The target is a MarR family protein from Pseudoruegeria.

Target sequence: MTDEIKIDPPLNTIRGLVQDVVEHMDTLAQQIRDKEGSMAVRPSDIRTLQHIVRRPRTLNDLSEAQGISRQAAHSSVQRLLEKGLIEFDFVEGSKRDKVARMSKLGHELRTKHSRSFMAAEERIAEIIGREKLEDLRATLEKIAREF

Starting binder: SALSIEEQVEKVERKIKEAKGDTSGYEPQYKVVLKKLKLYKKAEKEGASEEAVEELKFELKEAIGLFNLLRERALREAEERAQ

A model of the two together, with the target as the first chain:
Amino acid sequence: MTDEIKIDPPLNTIRGLVQDVVEHMDTLAQQIRDKEGSMAVRPSDIRTLQHIVRRPRTLNDLSEAQGISRQAAHSSVQRLLEKGLIEFDFVEGSKRDKVARMSKLGHELRTKHSRSFMAAEERIAEIIGREKLEDLRATLEKIAREF
Amino acid sequence: SALSIEEQVEKVERKIKEAKGDTSGYEPQYKVVLKKLKLYKKAEKEGASEEAVEELKFELKEAIGLFNLLRERALREAEERAQ
């Protein structure tokens, strides 16, 4: 009887490869933002902004949407509020329900950040070609939509 | 090549010094940049942990970026009023 052989995870799992690519893209985008003097923002706060730009959200919504604790969502929102990148509104007809929404300044930041993310995508196009990049986009969209 | 954090602060200072119009929309943020610089430099001088120093450096980068964002908005709004 043979013992079960321990198998290390393959280095090229899809999850691992995607994570490596994201890290490269984030690094390049930050380098571009540094050169341009564009605002650095924590990755967790970028994710918070991405949810808020789609629609205004409560802290509970943000916690659930990102799979993070309420404390982490609160901290992210507080940092963004302090910088004027988001604002609280009360829901119409409610004195207590608050939603975070993107401010005009936050929209301006998103516009500047999109240029650095586009540059990261241009780097991918340099490596694999534009046609394959667009095929990859479509594939990832399908996976994200149907997962 | 990337500018040092000190060079980035120097650019912020020059933008205030050389401003030709109303700076009220971003001058308070310049003071935040100076406060963050002081905290970062103090942490370096006192030998704070590498993690603490890097956090303060990140906060300084955020403050610099916010200054530039506010300044660009103020300049754009001033140009629109002049048209």

Every structure and outcome here comes from computation, and no affinity has been measured.

## Trial 1: G65→H and L70→I

We begin with G65→H and L70→I, and this variant's predicted affinity is far lower than that of the starting binder, our working design for now. Both positions lie in the binder's third helix, where G65 grazes target G37 and M39, and L70 rests against target L105. The variant finds no reliable placement. Histidine may crowd the target's loop, but we cannot separate the two swaps.

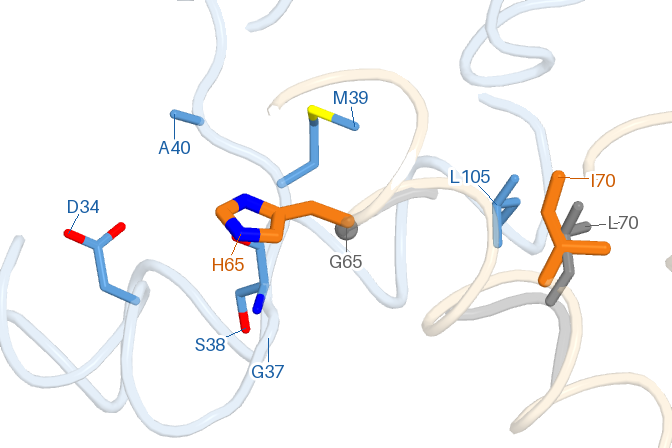
G65→H and L70→I near target G37, M39 and L105, with old side chains gray, new ones orange and target residues blue. Only one of the repeated predictions is pictured each time, with dashes for its possible hydrogen bonds; the text counts only contacts that most of the models share.

## Trial 2: S1→K

Compared with the working design, the binder carrying S1→K shows essentially no change in predicted affinity. Neither serine nor lysine makes lasting contact with the target from this terminal loop. We keep serine.

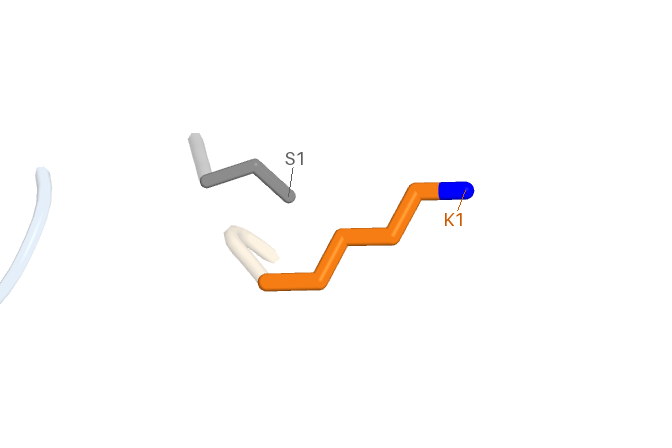
S1→K, with no target residue near enough to draw.

## Trial 3: E62→L

Predicted binding with E62→L worsens sharply. In the third helix, E62 forms a salt bridge with target K83, although it also sits near the like-charged target D45. Leucine leaves the binding pose uncertain, perhaps because it offers too little packing in exchange for that bridge.

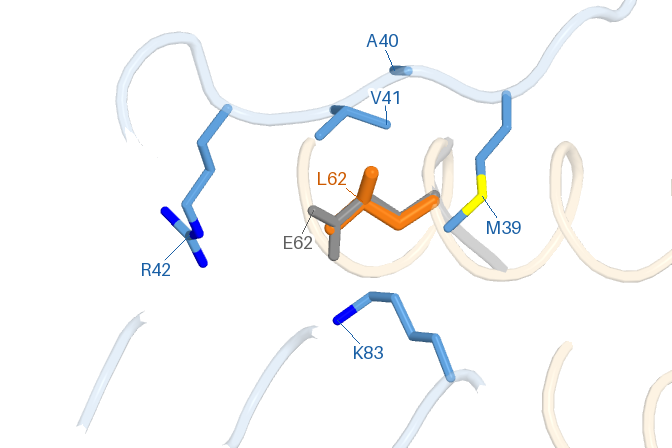
E62→L, overlaid on the earlier pose, near target M39, R42 and K83.

## Trial 4: E55→R

After E55→R, modelled binding deteriorates. E55, also in the third helix, pairs with target R42, whereas arginine makes no steady contact. Losing that attraction between opposite charges is the likely cost.

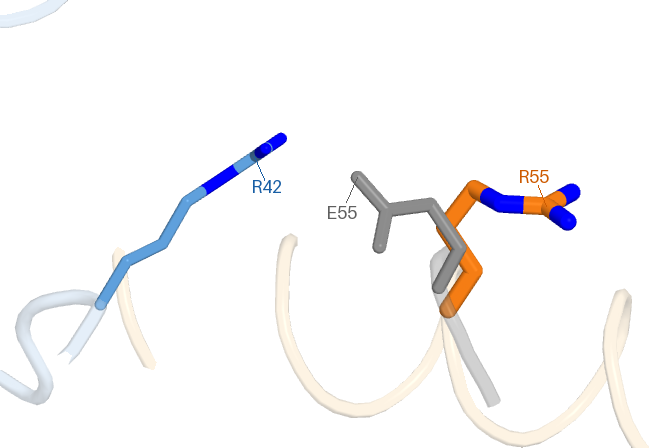
E55→R beside target R42.

## Trial 5: E55→S and E72→M

With E55→S and E72→M, affinity is predicted to be much lower than the working design's. Serine loses hold of target R42. Farther along the helix, methionine still lies against target K112, but cannot form glutamate's salt bridge. Either loss could contribute.

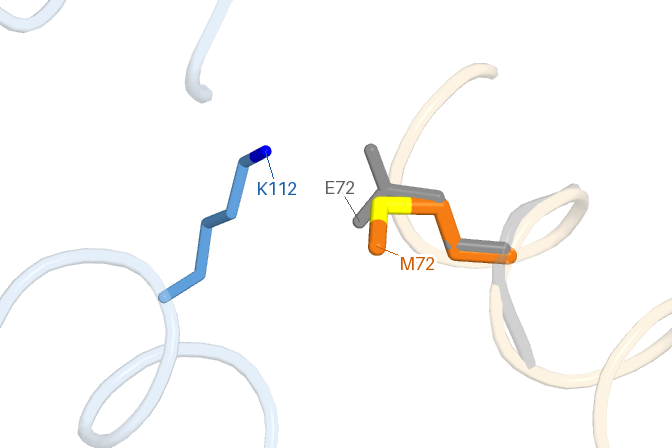
E72→M beside target K112.

## Trial 6: F58→W

The binder carrying F58→W shows a gain in predicted affinity. From the third helix, phenylalanine nestles against target A40, V41 and R42, while tryptophan spans M39, R42 and P43. Its broader ring probably covers this stretch better. Binder E62 also settles against target A40 and V41 and hydrogen-bonds to the backbone of R42, though binder L66 lets go of M39. W58 joins the working design.

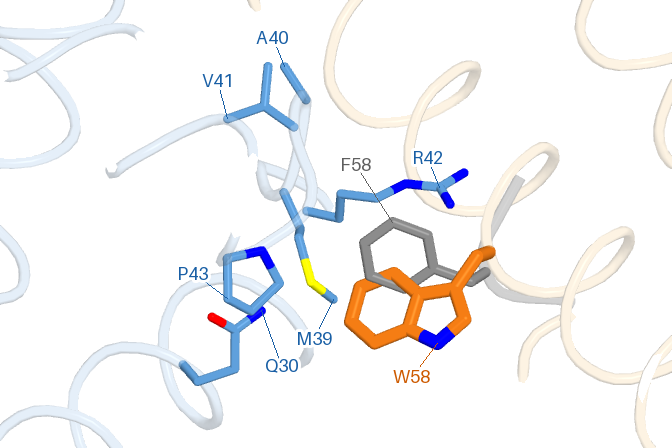
F58→W among target M39, A40, V41, R42 and P43.

## Trial 7: E72→R

Computed binding with E72→R worsens. Glutamate makes a salt bridge with target K112, which arginine only brushes. We have traded an opposite charge for a like one, a plausible reason for the decline.

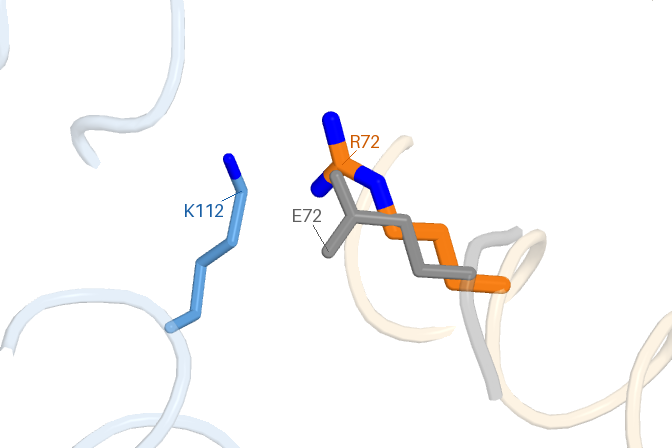
E72→R beside target K112.

## Trial 8: E55→A

After E55→A, predicted binding deteriorates badly. Alanine cannot pair with target R42, and the binder has no dependable pose. Notice that no positive charge is added here, so losing the glutamate seems damaging enough in this arrangement.

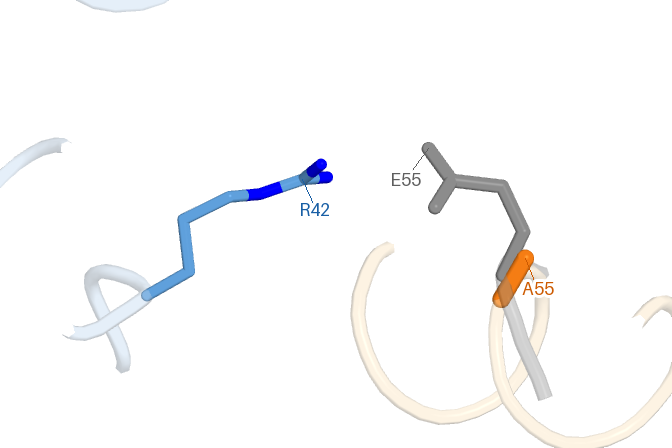
E55→A beside target R42.

## Trial 9: E62→F and L69→V

The variant with E62→F and L69→V has higher predicted affinity than the working design, and its pose shifts. E62 gives up its salt bridges with target R42 and K83 and its backbone hydrogen bond, and leaves the like-charged D45 behind. Phenylalanine instead lies against target M39, K83 and L85. Position 69 moves from target L105, E108 and L109 to M39.

Now the binder's first helix takes part: Q8 meets target D34, and K11 hydrogen-bonds to the backbone of K35. Binder W58 gains target Q30 and loses M39, binder L66 leaves K83, and the bridge from binder E55 to R42 disappears.

Why does this differ from leucine at 62? An aromatic ring may supply enough nonpolar contact to replace the charge pairs. But V69 arrives with it and W58 is now present, so we cannot credit phenylalanine alone. We carry both swaps forward.

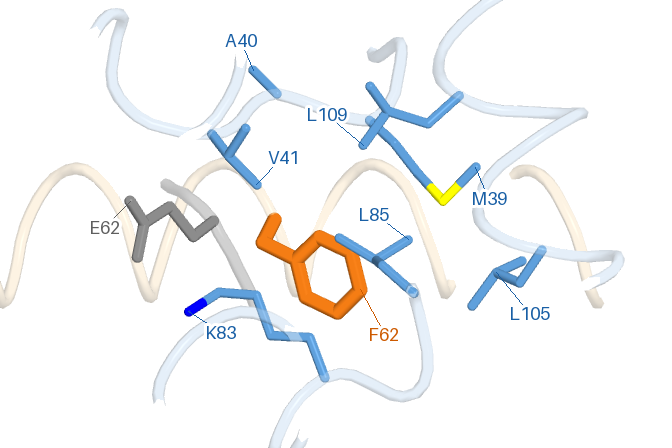
E62→F near target M39, K83 and L85.

## Trial 10: K61→A

Against this working design, the binder carrying K61→A shows a large loss of predicted affinity. From the third helix, K61 forms a salt bridge with target D34, while alanine merely skims A40. Binder W58 also loses target Q30, suggesting that the bridge helps seat this part of the helix.

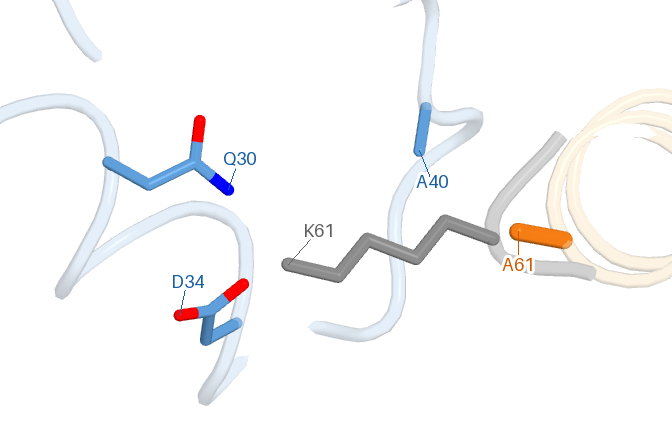
K61→A near target Q30, D34 and A40.

## Trial 11: Q8→V and L66→M

Modelled binding with Q8→V and L66→M worsens greatly. Glutamine rests on target D34, while the shorter, nonpolar valine just grazes D34 and G37. Position 66 touches target L105 either way. Binder I64 gains contact with target G37, but K11 loses its hydrogen bond to K35. A loosened first helix could explain the result, though methionine may contribute.

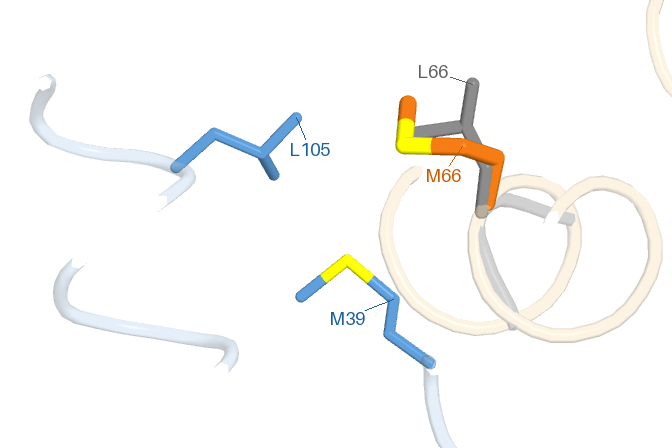
L66→M near target M39 and L105.

## Trial 12: K61→D and G65→I

After K61→D and G65→I, predicted binding deteriorates steeply, with no trustworthy pose. Aspartate replaces the partner of target D34 with a like charge. Isoleucine adds bulk where glycine skirts target G37, S38 and M39. Either could be disruptive, and the charge reversal fits what alanine suggested about K61.

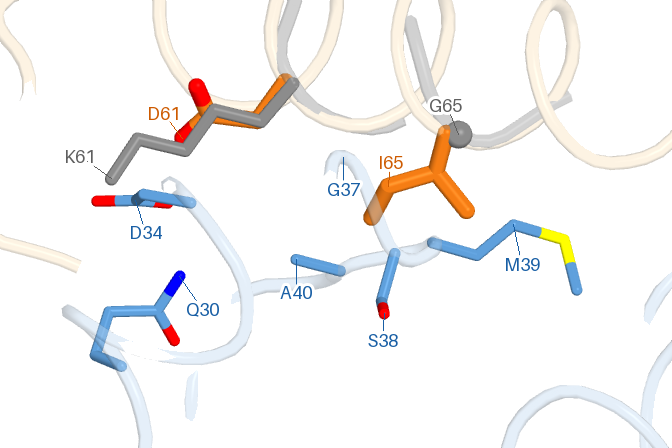
K61→D and G65→I, overlaid on the earlier pose, near target D34, G37, S38 and M39.

## Trial 13: F62→Y and V69→K

With F62→Y and V69→K, expected affinity is far below the working design's, and the placement becomes uncertain. Both original residues touch target M39, and F62 also meets K83 and L85. A hydroxyl and a positive charge may be unwelcome on this largely nonpolar patch, though we cannot say which matters more.

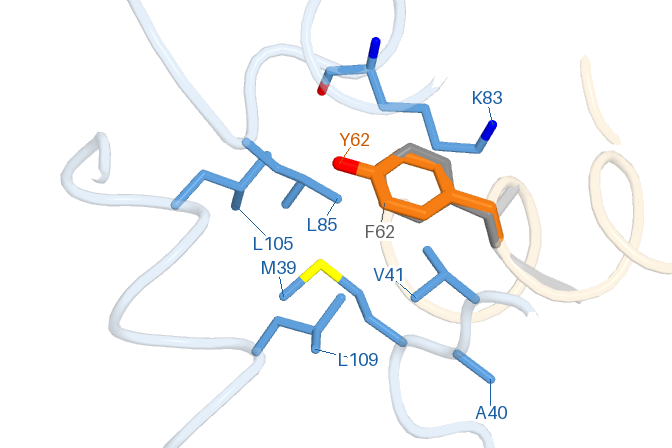
F62→Y, overlaid on the earlier pose, near target M39, K83 and L85.

## Trial 14: E55→K and E72→G

The binder carrying E55→K and E72→G shows a steep loss of predicted affinity and no settled pose. By now these glutamates only brush target R42 and K112, so direct contacts explain little. Longer-range electrostatics may still matter, or glycine may destabilize the helix.

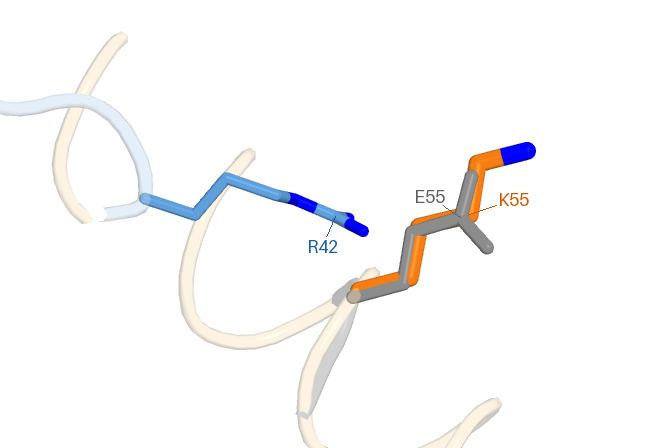
E55→K, overlaid on the earlier pose, beside target R42.

## Trial 15: Q8→P and E59→F

Computed binding with Q8→P and E59→F worsens drastically, leaving no credible pose. Proline replaces the glutamine touching target D34 and could distort the first helix. Phenylalanine removes the third helix's salt bridge from E59 to target K83. Either might account for the drop.

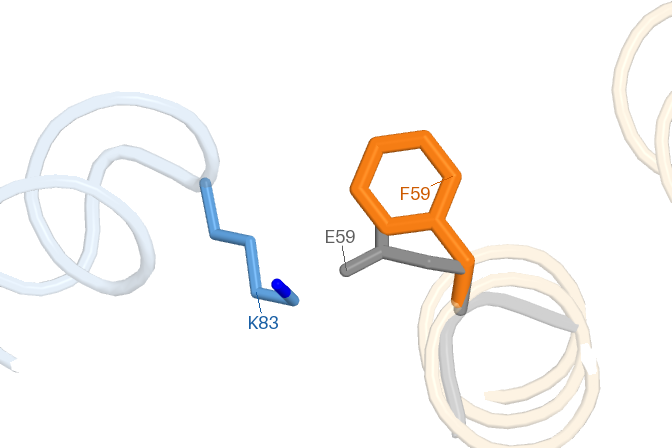
E59→F, overlaid on the earlier pose, beside target K83.

## Trial 16: K61→E and I64→P

After K61→E and I64→P, predicted binding deteriorates severely, and the pose is unresolved. Once again an acid replaces the lysine that pairs with target D34. I64 hardly touches target G37, but proline there could kink the main binding helix, so we cannot blame charge alone.

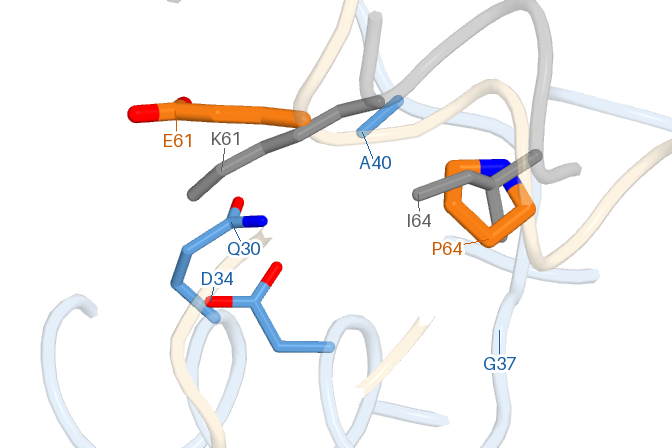
K61→E and I64→P, overlaid on the earlier pose, near target D34 and G37.

## What this target wants

The best design comes from trial 9 and carries F58→W, E62→F and L69→V. It is predicted to bind far better than the starting binder, with a confidently modelled interface.

Final binder: SALSIEEQVEKVERKIKEAKGDTSGYEPQYKVVLKKLKLYKKAEKEGASEEAVEELKWELKFAIGLFNVLRERALREAEERAQ

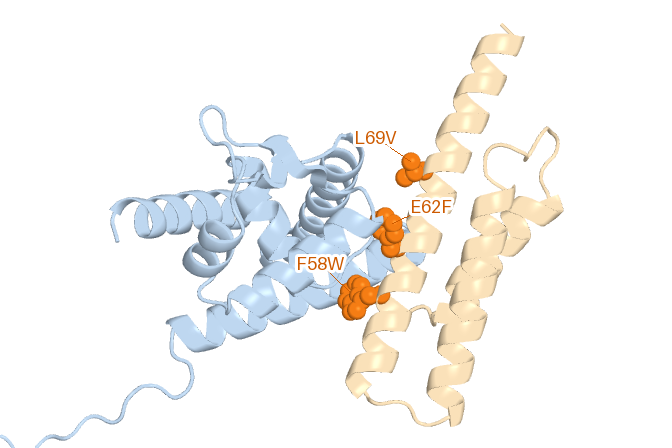
The final complex, with the target pale blue, the binder pale orange and the changed side chains as orange spheres.

The predictions favor an intact third helix presenting nonpolar side chains to the target's loop and the surface beside it. They favor a broad aromatic at binder position 58, where tryptophan covers target Q30 and A40 through P43. They favor F62 and V69 as a pair around target M39, with F62 reaching K83 and L85, while binder L66 meets L105.

Around that core, they favor complementary charges. Binder K61 with target D34 has the clearest support in the final pose. Binder E59 also pairs with target K83, and binder R73 with E108. Polar side chains complete the interface: binder Q8 meets target D34, while binder K11 and N68 hydrogen-bond to the backbones of K35 and G37, respectively.

The predictions argue against removing the positive charge at binder position 61, or the glutamates at 55 and 72, even though those acids end up at the margins. More tentatively, because these swaps come in pairs, they discourage bulk at 65, added polarity at 62 and 69, and proline in either contacting helix.